User: The target is an Actinomycetes protein of peptidase inhibitor family I36.

Target sequence: MASLAIPACASGWLCLWEDANGGGRRLIFQSEGWQSLVPYGFERKTSSWRNNQPCSDAAILGDGAGGVLNLGDCAYGASMGSWDNRAVDVGA

Starting nanobody: QVQLQESGGGLVQAGGSLRLSCVASGRISSNRFDVWFRQAPGKERKFVAAIRRGAPGYAESVKGRFTISRDNAKNTVHLQMNSLKPEDTAVYYCHSILKRTGASYWGKGTQVTVSS

Predicted structure:
């Protein structure tokens, strides 16, 4: 699906999508712990995101090797550049 | 400025235990992830465990054997390593990532060697 904007993400949640522009399968996270994406079959799958947690509460993706990506509060990424299909962990 | 310092590494026989500590000096926000990574000789650095607000997460290879904890009063993060195996041999690094800003800090590492 082609879209000019990332689909909505419920208030209080971090949303990750398998494809760019909010396409494909979606995972949502509300827990504040560090979690592996492996149990969800989502390791190295994330291509877009929206962080709709409270606006002072960034989220973090990890690549399992010391790389981290800060997912800014109240922000979104329709594509992920060098982080496309890279994340294996999430810290909401 | 913030500096991280690991301690508690050393040589231990397989099946043994070690407790690593990472002390943060300077003023650092408590709203952060504290993470342990390790790097074996000739290998890429790999995630081991992370903690924030008492919520731990572990790499599958260490789950059930390692426990991460944070002592907020001493601004110290611990990694209790039990049932150690030779494949746990590595330099262990602590890494802190501030939740609000994404700023991060690395320690210099501490060697852990597990002999059979």

All structures and binding outcomes here are computed predictions, not measurements.

Would F33W/R52H/A55F/P56L strengthen the binder's grip on the target?

Expert: No, it weakens the predicted grip. Binder F33 rests against target G33, W34, I60 and G91, and binder R52 forms salt bridges with target E32 and D57. Binder A55 and P56 make little or no contact. The variant has no reliable pose, so crowding and lost charge pairing are only possible causes.

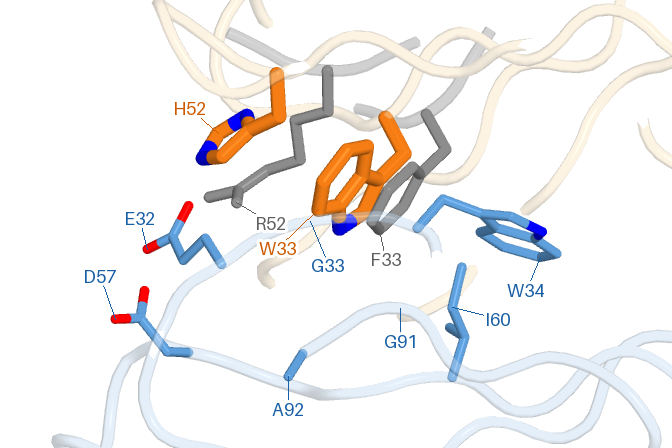
F33W and R52H near target E32, W34 and D57, with old side chains gray, new ones orange and target residues blue. Each close-up shows one of several predicted models, with close polar atoms joined by dashes; the discussion ignores those that don't recur across predictions.

User: How does R53S/K99Y fare against the current lead?

Expert: It is predicted to fare worse. Binder R53 pairs with target E32, while binder K99 pairs with target D57 and hydrogen-bonds to the target backbone at A58 and A92. The new placement is uncertain, but removing positive charges beside acidic residues plausibly hurts.

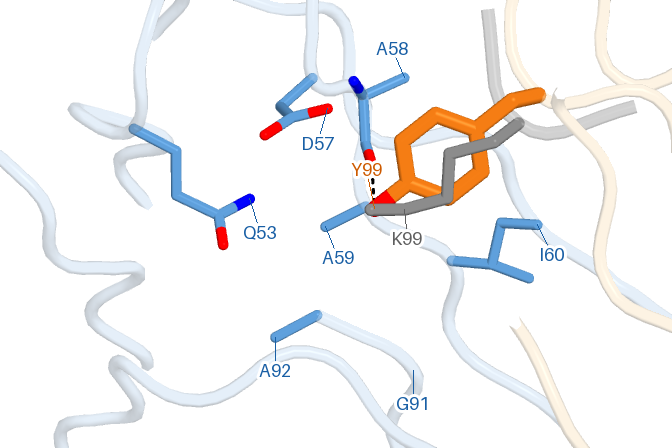
K99Y near target D57, A58 and A92.

User: True or false: F33R makes this a weaker binder.

Expert: True, predicted binding weakens. No clear pose emerges, but charged arginine probably suits the nonpolar surface of target W34 and I60 less well than phenylalanine does.

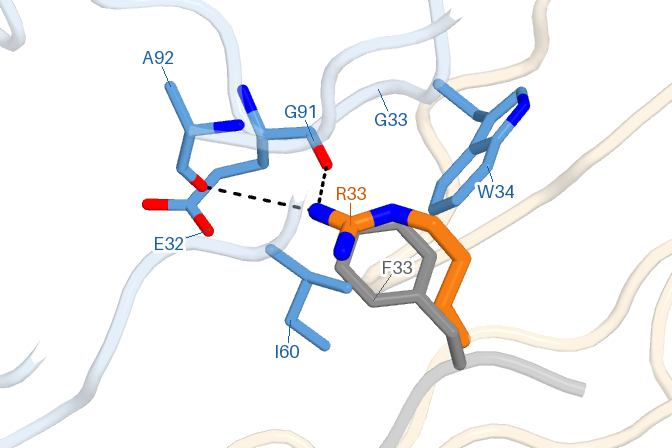
F33R beside target W34, I60 and G91.

User: Would P56S/G57S/R100K/T101R leave binding unaffected?

Expert: No, binding is expected to drop. Binder P56 has no lasting contact, and the others only graze the target: G57 at target W34, R100 at target S56 and A58, and T101 at target N70. With the new pose unresolved, these contacts do not explain the loss.

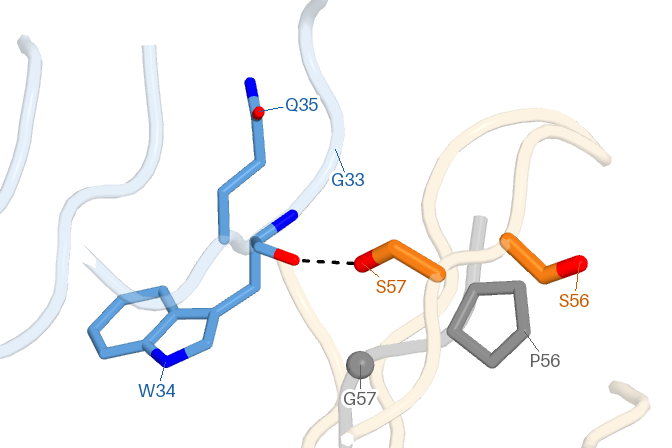
G57S and P56S near target G33, W34 and Q35.

User: What does F33L/A50S/R52Y/R100N do to binding?

Expert: It weakens modelled binding and leaves the pose uncertain. The binder gives up the F33 ring and the R52 charge, and its A50, which lies against target W34, turns polar. Any of the substitutions could contribute.

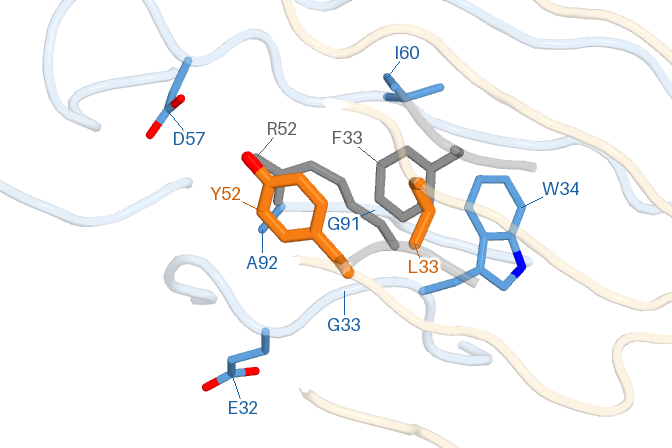
F33L and R52Y near target E32, W34 and D57.

User: Does binding get worse or better with F33Q/R52K?

Expert: Worse, by prediction, with no dependable pose. Lysine keeps the charge of binder R52 but may not reproduce its salt bridges, and glutamine puts a polar group where the ring meets target I60.

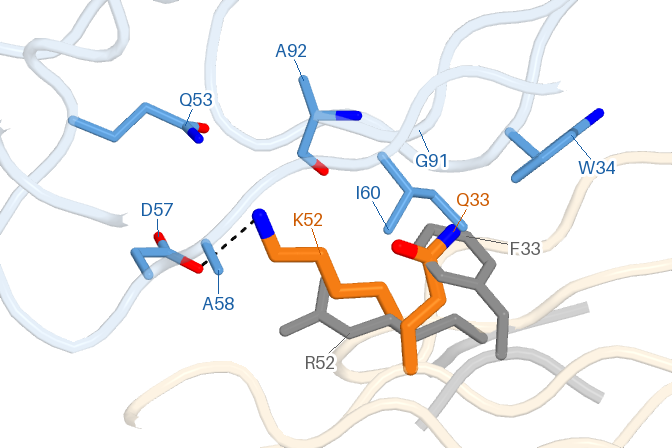
R52K and F33Q near target W34, D57 and I60.

User: Would F33N strengthen the grip?

Expert: No, the computed grip weakens. The new contacts are unknown, but a short, polar asparagine is unlikely to cover target W34 and I60 as phenylalanine does.

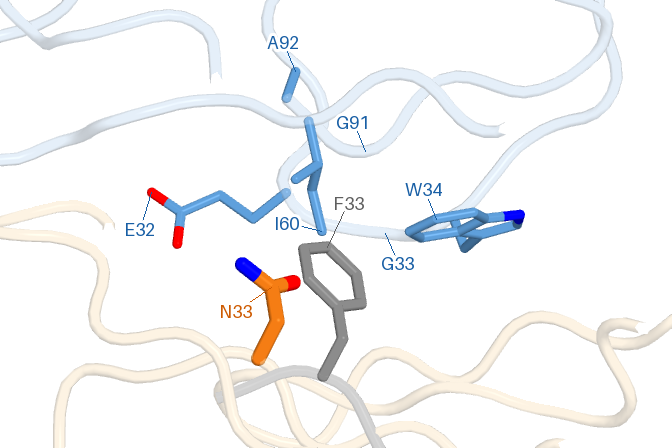
F33N beside target G33, W34 and I60.

User: How does F33L/I97D compare with the current lead?

Expert: It fares worse in the predictions, without settling into a pose. Binder I97 lies against target I60 and V68, where burying an aspartate could be costly, though the missing F33 ring may matter too.

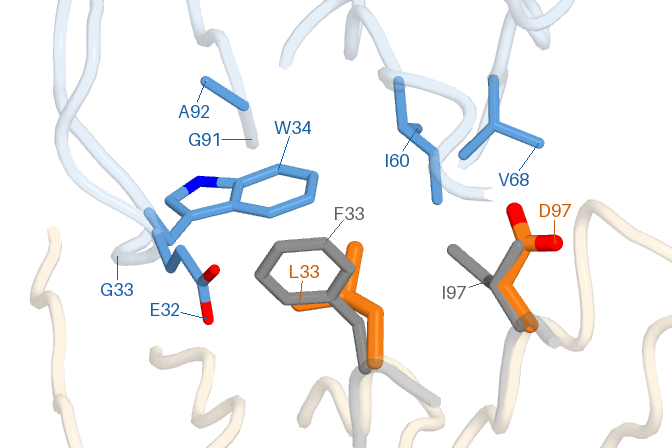
F33L and I97D, overlaid on the earlier design's pose, near target W34, I60 and V68.

User: True or false: R100G weakens binding.

Expert: True, as modelled. Binder R100 only brushes target S56 and A58, so contacts do not explain this, and the variant cannot be placed reliably. Glycine might loosen the CDR3 loop that holds binder K99.

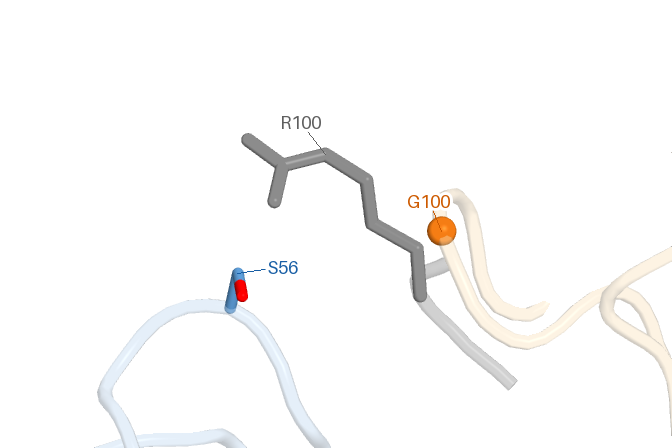
R100G, overlaid on the earlier design's pose, near target S56.

User: Is it true that F33V/A55G leaves binding unaffected?

Expert: No, predicted binding drops. The pose is unclear, but valine may be too short to replace the ring against target W34 and I60. Binder A55 has only a glancing contact with target G33 to lose.

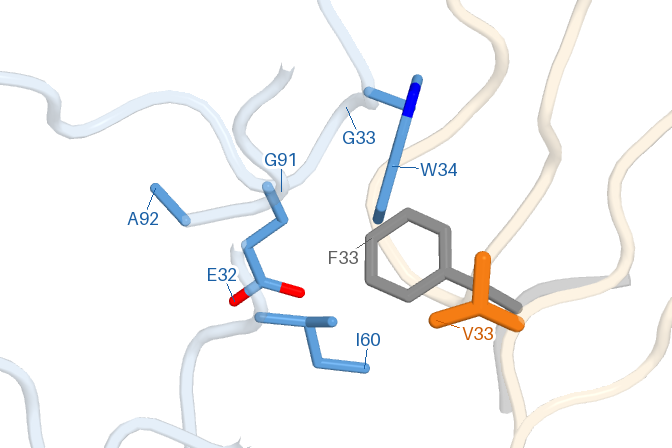
F33V near target W34, I60 and G91.

User: What does N31D/F33I/G57Y/T101N do?

Expert: It weakens computed binding, with no trustworthy pose. Binder N31, G57 and T101 hardly engage the target. Isoleucine keeps binder position 33 nonpolar but lacks a flat ring, one possible cause among several.

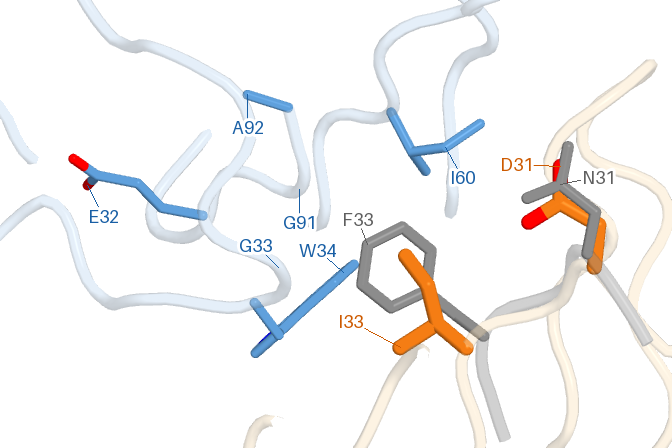
F33I and N31D with target E32, W34 and I60.

User: Is binding worse or better with F33Y/R52P/G57F/T101S?

Expert: Worse, the predictions suggest, and the geometry is unresolved. Tyrosine keeps a ring, but proline cannot make the salt bridges of binder R52 and may distort CDR2. Individual effects cannot be separated.

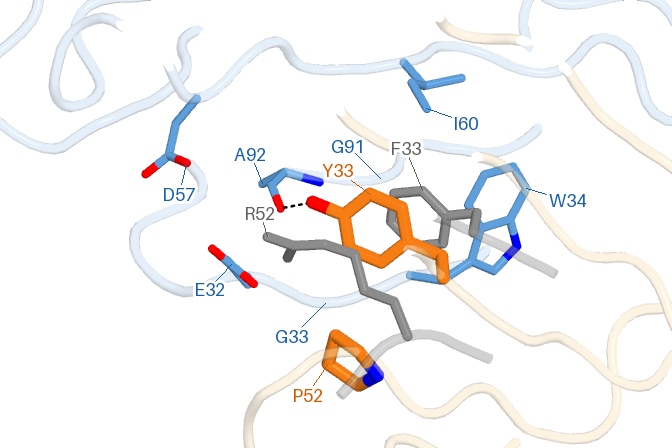
F33Y and R52P near target E32, W34 and D57.

User: Would F33V/A55G/L98N/S104D tighten the grip?

Expert: No, the modelled grip loosens, again without a clear pose. Binder L98 and S104 have no stable target contacts, and changing them does not rescue F33V/A55G.

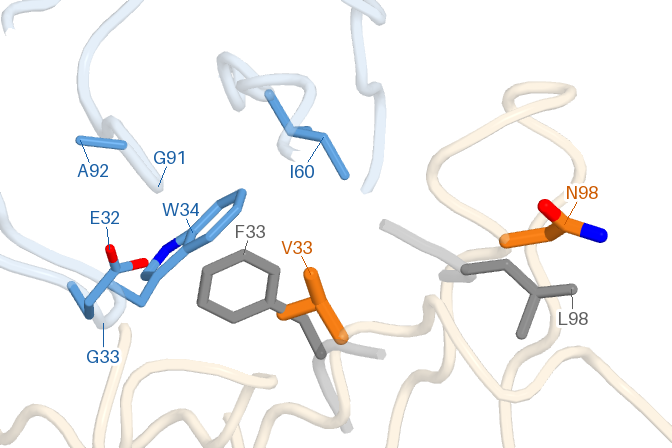
F33V and L98N with target W34, I60 and G91.

User: How does F33Y/G57S/I97R/G102S fare?

Expert: It is expected to fare worse, so the starting nanobody remains the current lead. Placement is uncertain, but a long, charged arginine may fit poorly where binder I97 meets target I60 and V68. Both replaced glycines only skim the target.

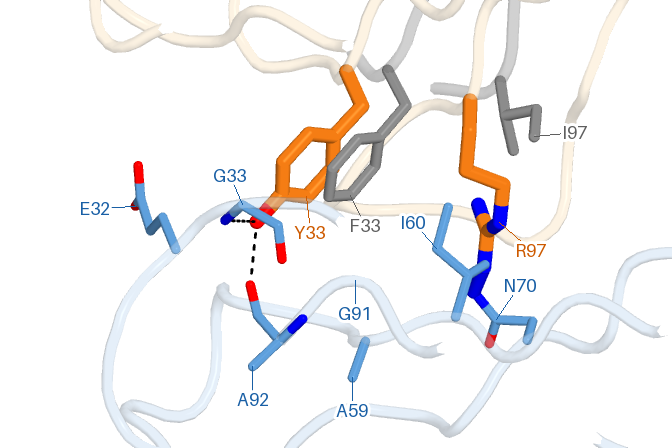
F33Y and I97R near target I60, N70 and G91.

User: True or false: V35K/R52F/A55R/G57D makes a weaker binder.

Expert: False, it is predicted to bind more strongly and becomes the current lead. Binder K35 and D57 both lie against target W34, which their predecessors scarcely reach. Binder F52 trades the arginine's salt bridges for packing against target E32 and G33, while binder R55 hydrogen-bonds to the target E32 backbone.

Elsewhere, binder R45 gains a hydrogen bond to the target A65 backbone, and binder K99 loses its bond to target A92. Fuller coverage of target W34 may help, but no single substitution can take the credit.

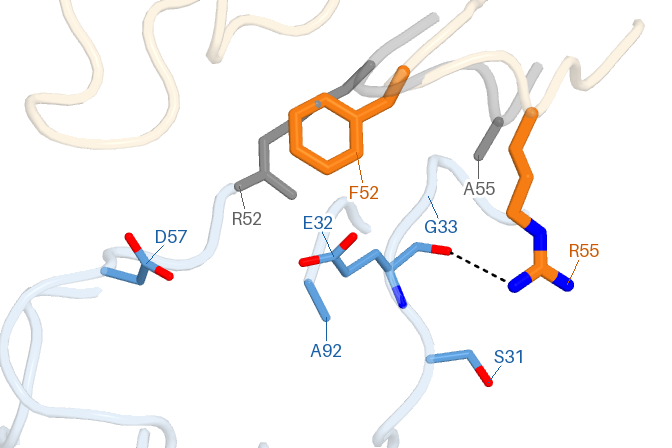
R52F and A55R near target S31, E32 and G33.

User: Would F33Y leave the current lead's binding unaffected?

Expert: No, computed binding falls. Binder Y33 keeps the ring's packing partners, and both it and binder K99 gain hydrogen bonds to the target A92 backbone. The contacts do not explain the loss; extra hydrogen bonds need not mean improvement.

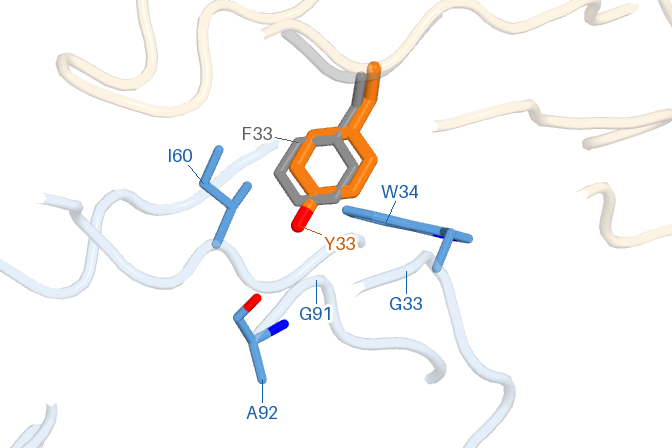
F33Y beside target W34, I60 and A92.

User: What does I97V do to binding?

Expert: It strengthens predicted binding and is carried forward. Binder V97 stays against target I60 and V68 but gives up the contact that isoleucine makes with target W34 in this background. The smaller nonpolar side chain may fit more comfortably.

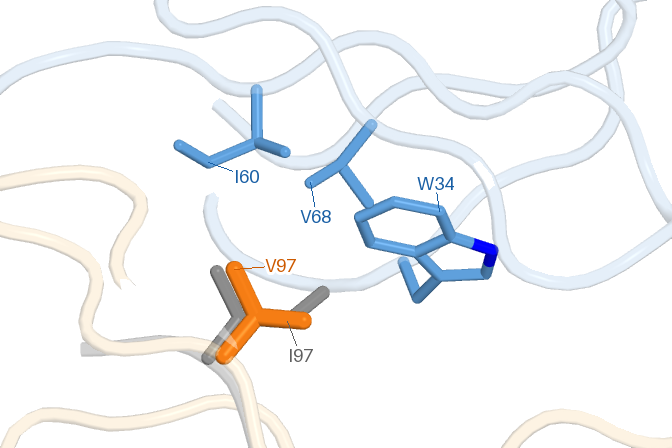
I97V beside target W34, I60 and V68.

User: Does binding get worse or better with F33Y/G102S?

Expert: Better, as modelled, and both substitutions join the current lead. Binder S102 packs against and hydrogen-bonds to target N70, which glycine only grazes. Binder Y33 hydrogen-bonds to the target E32 backbone while still covering target W34, I60 and G91. Binder K99 gains contact with target E32 and regains its bond to target A92, while binder F52 and V97 lose their packing against target G33 and I60, respectively.

Because F33Y alone fares worse, serine is a tempting explanation, but the background now includes I97V and G102S is never tested alone.

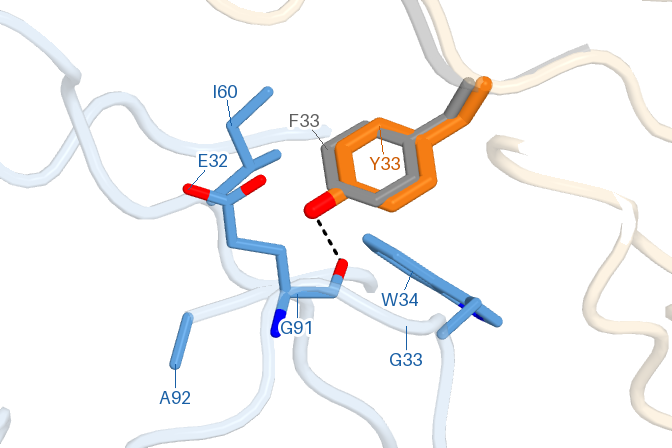
F33Y beside target E32, W34 and I60.

User: Would Y33S/S102D strengthen the grip?

Expert: No, the predicted grip is far weaker, with no credible pose. Serine removes the ring covering target W34 and I60, and aspartate may disturb the contact with target N70. Either or both could be responsible.

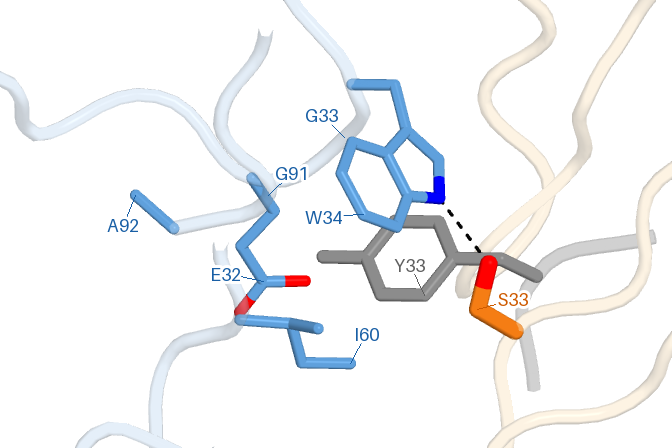
Y33S near target W34, I60 and G91.

User: Which design is best overall?

Expert: The current lead, carrying F33Y/V35K/R52F/A55R/G57D/I97V/G102S, is predicted to bind far better than the start, with a confidently modelled interface.

Its sequence: QVQLQESGGGLVQAGGSLRLSCVASGRISSNRYDKWFRQAPGKERKFVAAIFRGRPDYAESVKGRFTISRDNAKNTVHLQMNSLKPEDTAVYYCHSVLKRTSASYWGKGTQVTVSS

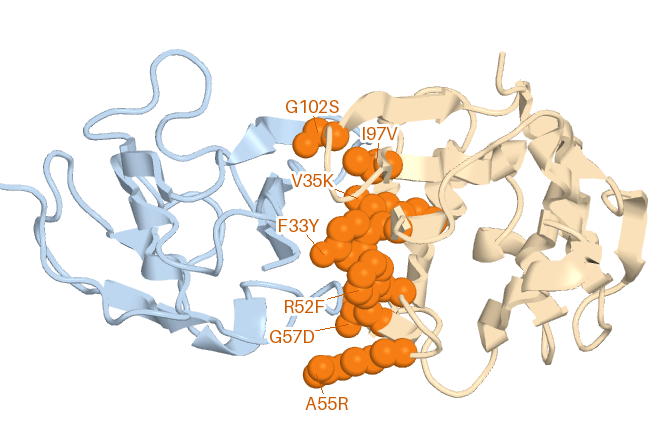
The final complex, with the target pale blue, the binder pale orange and side chains that differ from the start as orange spheres.

User: What does this target want from a binder?

Expert: The predictions favor phenylalanine or, in the final background, tyrosine at binder position 33, against target W34, I60 and G91. Binder K35, F47, A50 and D57 also surround target W34, and compact, nonpolar binder V97 meets target V68.

Around target S31 and E32, they favor the binder's combination of aromatic F52 with basic R53, R55 and K99. Small, polar binder S102 engages target N70, while binder framework residues F37, R45, F47 and W106 hold the target's G64 to G66 loop.

They argue against small, aliphatic or charged residues at binder position 33, and against glycine at 100. Charge at binder 97 and removal of the R53 and K99 charges also look unfavorable, though that evidence comes only from combined substitutions.